Researcher: The target is a DUF424 domain-containing protein from Archaea: MPIRMKVYHRGKETLVAAADADLIGKTFREGKLKIEVGKFYEGDVVTEEAFLDHLKLATIGNFVGKETIDAAKRGGYASDDGVLWIGGVPHAQYVLMIG

The starting minibinder is: RLRLSGRYQPPEMLRIIAESGDPEAVERFLILYQAVIEVTLTGDNPDATFAAFRRLRRFFRRFLRRLRRRR

Structure prediction before any mutation:
Amino acid sequence: MPIRMKVYHRGKETLVAAADADLIGKTFREGKLKIEVGKFYEGDVVTEEAFLDHLKLATIGNFVGKETIDAAKRGGYASDDGVLWIGGVPHAQYVLMIG
Amino acid sequence: RLRLSGRYQPPEMLRIIAESGDPEAVERFLILYQAVIEVTLTGDNPDATFAAFRRLRRFFRRFLRRLRRRR
Repeated sequence: MPIRMKVYHRGKETLVAAADADLIGKTFREGKLKIEVGKFYEGDVVTEEAFLDHLKLATIGNFVGKETIDAAKRGGYASDDGVLWIGGVPHAQYVLMIG
Repeated sequence: RLRLSGRYQPPEMLRIIAESGDPEAVERFLILYQAVIEVTLTGDNPDATFAAFRRLRRFFRRFLRRLRRRR
């Protein structure tokens, strides 16, 4: 499954927004929770290796879909405890802390 | 083990705060976490996304520093 990834920069922050390609353009609901997998995630198609390479520089990550999140888990940027399920679609977030 | 630096996910932060026995901190964190979820769900405003994550990160960092000083 291809991963779609869009990178945003502001000051010293880098946000990586990534989603499974087949989710782009869809909306998922569960109760009053809704996620729109829109332009925020609609970026370049990347390999898992390229995705994880960008995450090395990211200070914030925003991930949607099983394949994208499994890749993030393999790299140490997500874990099962950090997954929010919306309508059968997993969502995870990553924050870099500096102490 | 508490770390002041490293990779975190917001539900993990909530669990750490909840396990500390500080319900006021839990309530404050939930407000910040809901803001992160809302900007994520709308998906069109990277500036708002950066702002929400910065507020949540700052709160958690201050919380961890306070908790470690008490130990």

All structures and binding outcomes here are computed predictions, not measurements.

What does F50M do in the binder's third helix?

Modeller: Predicted affinity holds steady. Methionine keeps phenylalanine's contacts with target Tyr8, Arg10, Glu13, Leu15 and Ile60, losing only Thr14. The starting design remains the template, the best so far.

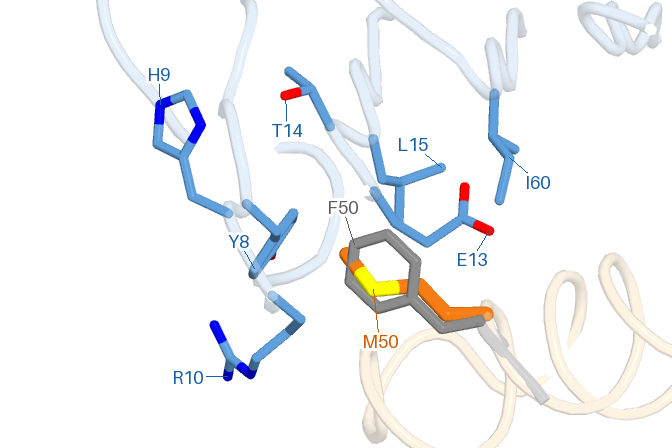
F50M, old side chain gray and new orange, with target residues including Tyr8, Leu15 and Ile60 in blue. Throughout, dashed lines are the polar contacts of just the one model drawn; a bond that most other predictions lack is treated as absent in the text.

Researcher: And F50S?

Modeller: It is predicted to bind about as well, so the template stays. Little serine reaches only target Arg10, but new packing by binder Pro46 and Arg54 may compensate.

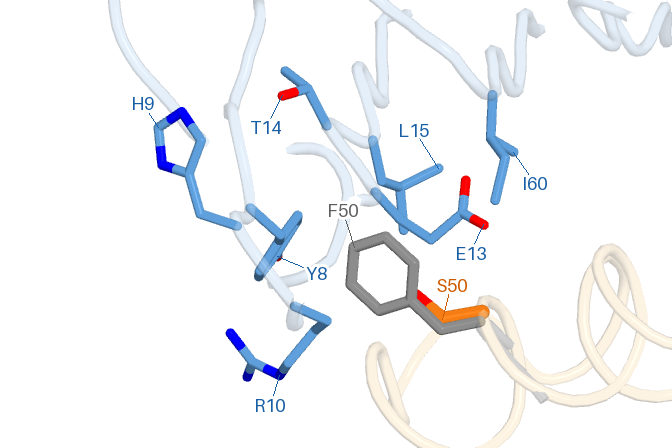
F50S beside target Arg10, Leu15 and Ile60.

Researcher: What about L41F, T49V and R71Q together?

Modeller: They are predicted to stabilize the complex, and all enter the template. In the binder's second helix, Phe41 keeps leucine's contacts with target Ile35 and Ile86, adding Lys34 and a backbone hydrogen bond to Glu36. Binder Val49, like threonine, meets target Leu15 and Phe40, while position 71 makes no lasting contact. Better hydrophobic packing is plausible, but no single substitution can be credited.

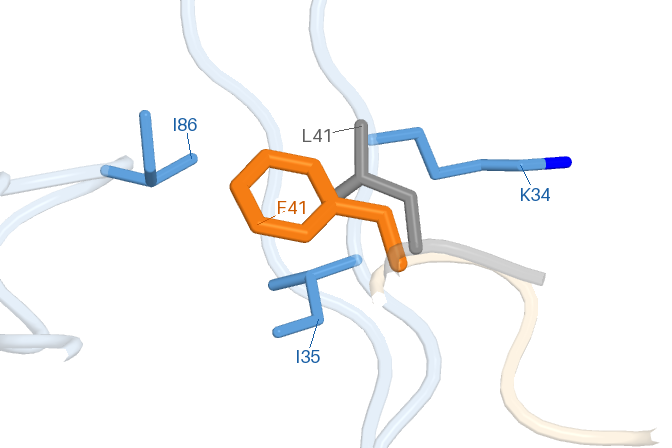
L41F beside target Lys34, Ile35 and Ile86.

Researcher: How do V36Y, F41R and F50L fare?

Modeller: Predicted affinity falls sharply, and they are dropped. Binder Tyr36 gains a hydrogen bond to target Asn62, but Arg41 leaves the target's isoleucines and brings positive charge near its Lys34. Binder Leu50 loses target Tyr8 and Ile60. Repulsion and lost packing may both contribute.

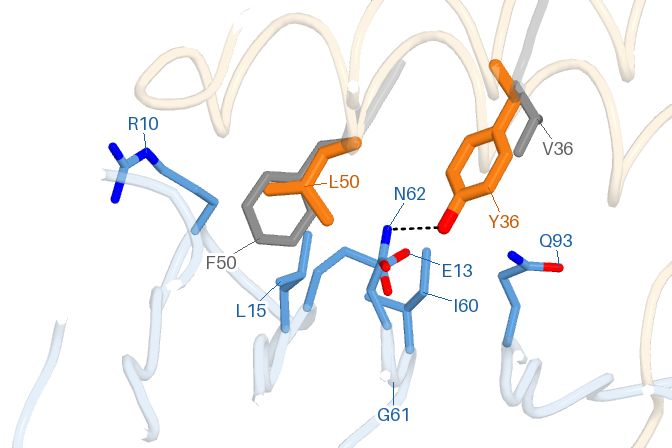
F50L and V36Y with target Leu15, Ile60, Asn62 and Gln93.

Researcher: What follows from R7A, Y8W and M13Y?

Modeller: This design is predicted to bind far more weakly and is set aside. In the binder's strand, position 7 loses target Tyr77 and Tyr94, and position 8 its backbone bond to target Val95. Although binder Tyr13 engages target Met97, the pose shifts and backbone bonds from binder Leu4 and Gly6 vanish, suggesting that strand pairing matters.

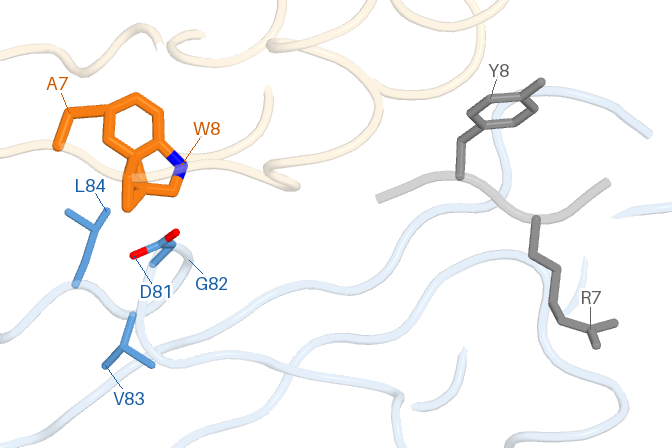
Y8W and R7A near target Asp81 to Leu84, with the old binder laid onto the new pose.

Researcher: What does F50Y do?

Modeller: It underperforms badly in silico, so phenylalanine stays. Tyrosine hydrogen-bonds to the backbone of target Tyr8 instead of packing against that residue, and binder Thr40 loses target Asn62. These modest changes don't explain so large a drop.

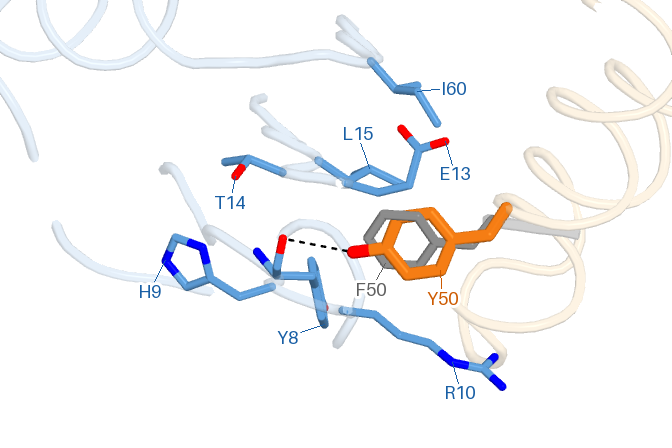
F50Y beside target Tyr8, Arg10 and Glu13.

Researcher: And R15E, in the first helix?

Modeller: It is predicted to bind worse and is not kept. Arginine only grazes target Asp81, and glutamate has no persistent contact. Reversing the charge near an acidic residue is probably unfavorable.

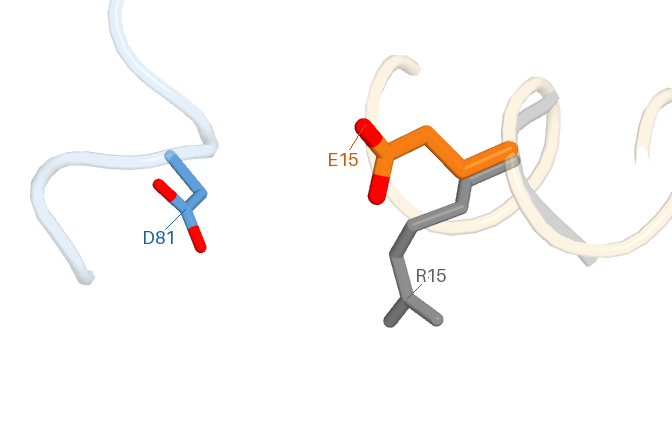
R15E near target Asp81.

Researcher: How does F41Q compare with the template?

Modeller: Predicted affinity falls, so Phe41 remains. Glutamine hydrogen-bonds to the backbone of target Lys34 but gives up Ile86 and Glu36, while binder Thr40 loses target Asn62 and Gln93. A flexible amide seems a poor replacement for the ring.

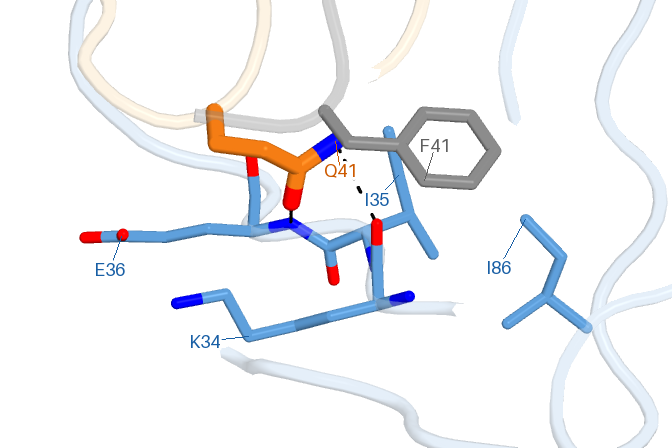
F41Q beside target Lys34, Ile35, Glu36 and Ile86.

Researcher: What happens with F50R?

Modeller: It is predicted to destabilize the complex greatly and is discarded. In a different pose, arginine forms a salt bridge with target Glu13 and abandons Leu15 and Ile60. The original site, partly hydrophobic and flanked by target Arg10, may resist positive charge.

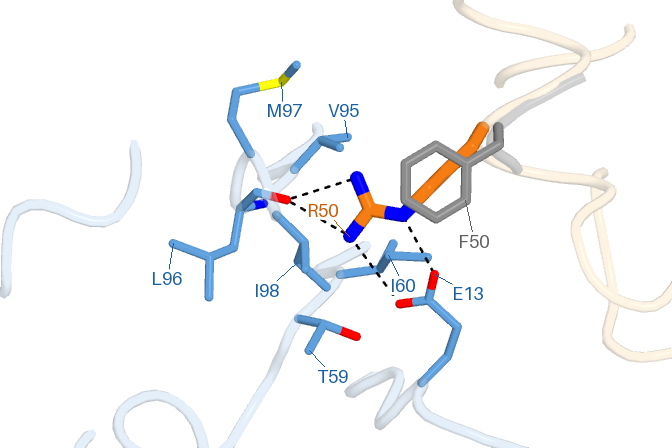
F50R with target Glu13, Leu96 and Ile98, with the old binder laid onto the new pose.

Researcher: And F41H?

Modeller: It ties with the template in silico, without replacing it. Histidine preserves the contacts with target Lys34, Ile35, Glu36 and Ile86, and adds a hydrogen bond to His91. Given glutamine's result, a flat ring may matter more here than hydrophobicity alone.

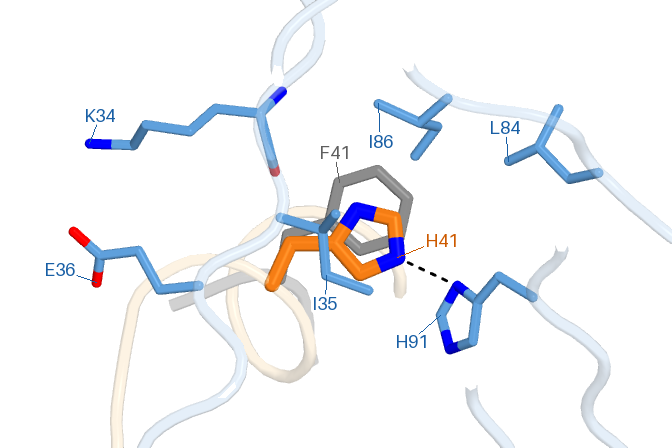
F41H beside target Lys34, Ile35, Ile86 and His91.

Researcher: What about F50Q?

Modeller: Predicted affinity is essentially unchanged, and the template stands. Glutamine retains target Arg10 and Glu13 but loses Tyr8, Leu15 and Ile60. As with serine, the ring's broad contact appears dispensable.

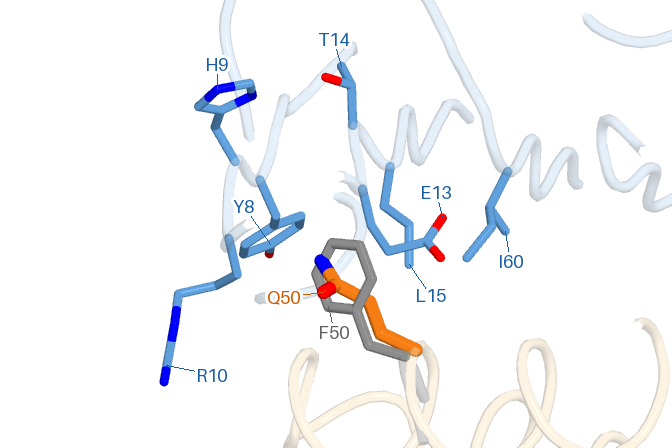
F50Q beside target Arg10, Glu13 and Leu15.

Researcher: What does Q9A do in the loop after the strand?

Modeller: The design is predicted to bind about as tightly, so Gln9 stays. Alanine gives up hydrogen bonds to target Ser79, Gly82 and Gln93. Such bonds may gain little over those the same groups make with water.

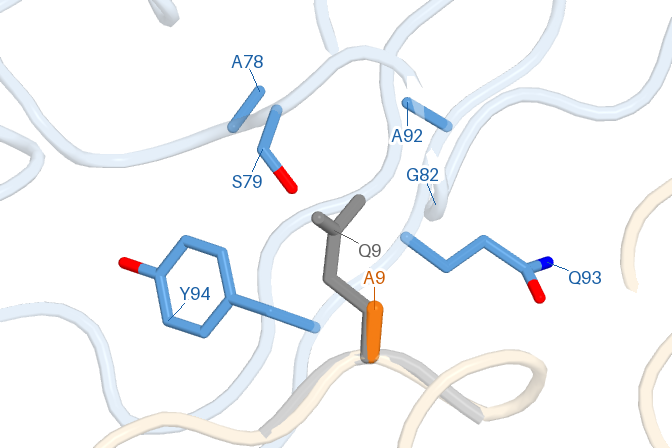
Q9A beside target Ser79, Gly82 and Gln93.

Researcher: How does the trial of Y33W, F41E and F60M go?

Modeller: It underperforms in silico, and none is kept. Binder Trp33 gains a hydrogen bond to target Gln93, and position 60 still meets target Met97. Binder Glu41 makes a salt bridge with target Lys34 but loses Ile35, Glu36 and Ile86, and binder Thr40 disengages. The new polar contacts apparently cannot offset the losses.

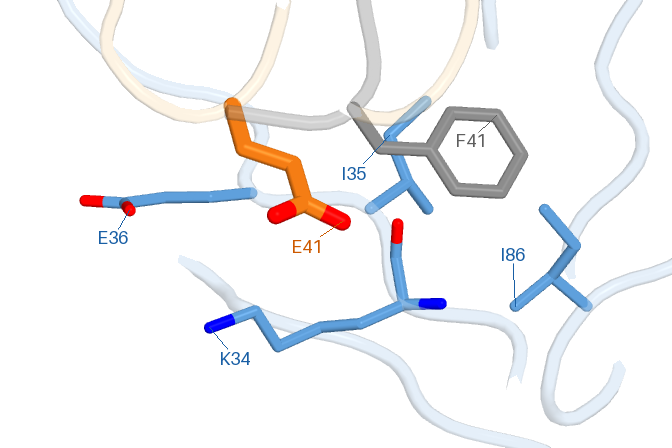
F41E beside target Lys34, Ile35 and Ile86.

Researcher: And F50I?

Modeller: Predicted affinity rises, making this the template. Isoleucine lets go of target Tyr8 but holds Arg10, Glu13, Leu15 and Ile60. Binder Ser5, Asp44 and Arg54 gain contacts with target Gly99, Phe40 and Glu13, respectively. Its compact, branched shape may let the surrounding interface settle.

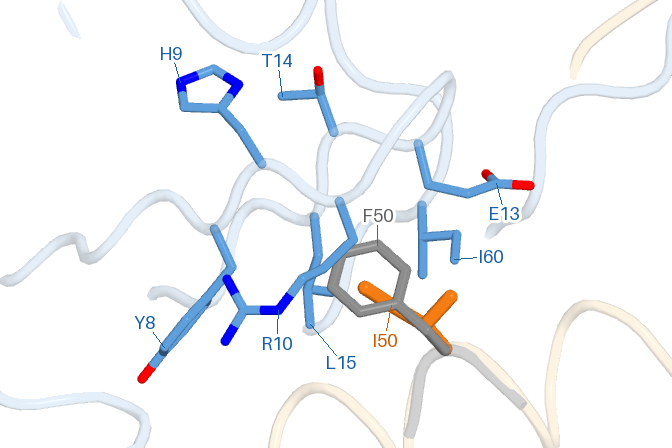
F50I beside target Arg10, Glu13, Leu15 and Ile60.

Researcher: What about A35R, in the second helix?

Modeller: It is predicted to bind more tightly and joins the template. Neither alanine nor arginine consistently touches the target, and binder Asp44 loses target Phe40, so the contacts leave this gain unexplained.

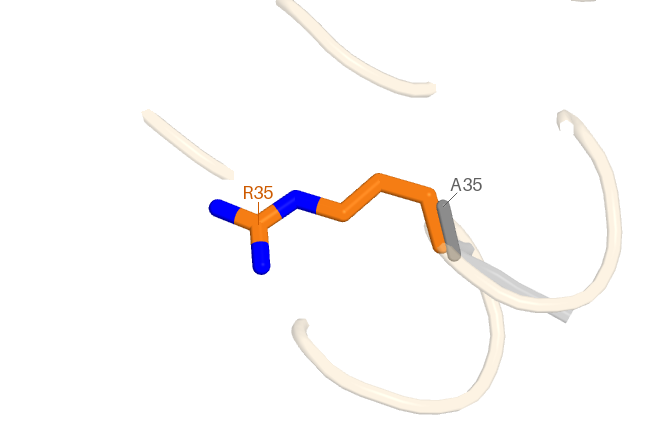
A35R, with no target residue close enough to draw.

Researcher: How do S5M, I37V and F60Y fare?

Modeller: Together they are predicted to bind far worse and are dropped. Binder Met5 loses serine's hydrogen bond to the backbone of target Gly99, Val37 no longer brushes target Leu33, and Tyr60 still rests against target Met97. Binder Thr40 also loses target Asn62. The individual effects cannot be separated.

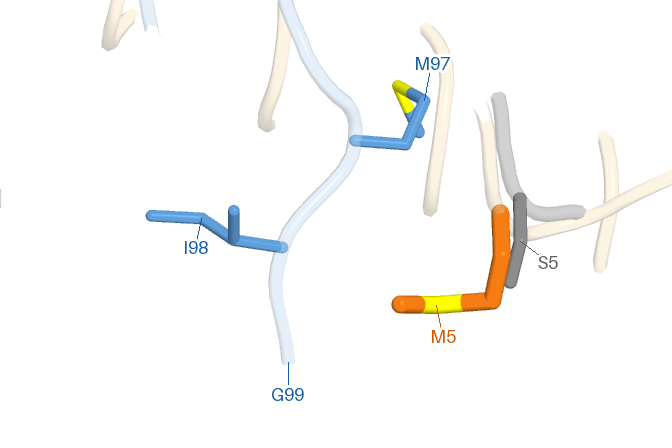
S5M beside target Met97, Ile98 and Gly99.

Researcher: And G6V, G43F and R54N?

Modeller: Predicted affinity falls steeply, leaving the template unchanged. Binder Val6 keeps the backbone bond to target Met97, Phe43 finds no stable partner, and Asn54 loses arginine's salt bridge to target Glu13. That loss may contribute, along with hydrogen bonds lost from binder Ser5 and Thr40.

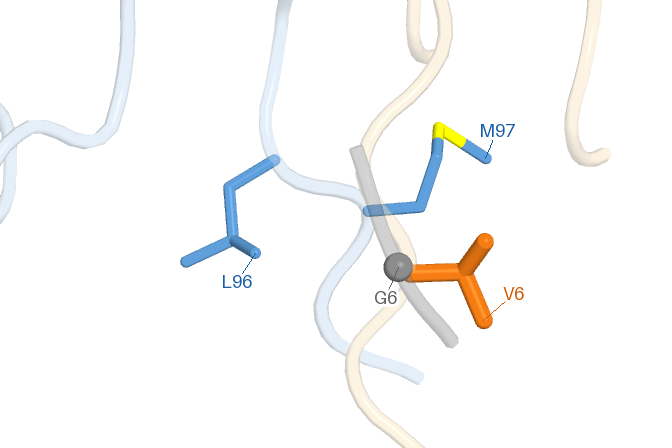
G6V beside target Leu96 and Met97.

Researcher: Which design is best overall?

Modeller: The one carrying L41F, T49V, R71Q, F50I and A35R, which is predicted to bind far better than the start: RLRLSGRYQPPEMLRIIAESGDPEAVERFLILYQRVIEVTFTGDNPDAVIAAFRRLRRFFRRFLRRLRRRQ

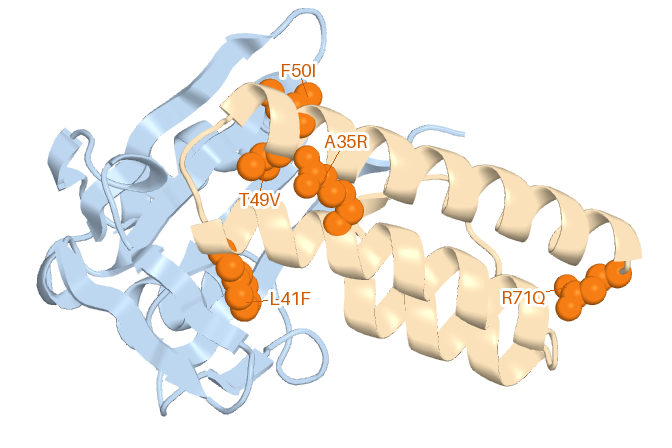
The final complex, target pale blue and binder pale orange, with side chains that differ from the start as orange spheres.

Researcher: What does this target want from a binder?

Modeller: The predictions favor backbone pairing of binder Leu4, Gly6 and Tyr8 with target Gly99, Met97 and Val95. In the second helix, they favor a ring at 41, phenylalanine or histidine, against target Ile35 and Ile86, with binder Thr40 meeting target Asn62 and Gln93. Every trial that loses a Thr40 contact underperforms in silico.

In the third helix, they favor isoleucine at 50 against target Leu15 and Ile60, though phenylalanine, methionine, serine and glutamine are tolerated. The best model also has binder Val49 against target Phe40, Phe60 against target Met97, and salt bridges from Asp47 to target Arg10 and from Arg54 and Arg57 to target Glu13. Away from the contacts, arginine is favored over alanine at 35.

The predictions disfavor tyrosine or arginine at binder position 50, glutamate at 15 and glutamine at 41. Charged residues at 41 and changes that unpair the strand also look unfavorable, though that evidence comes only from combined substitutions.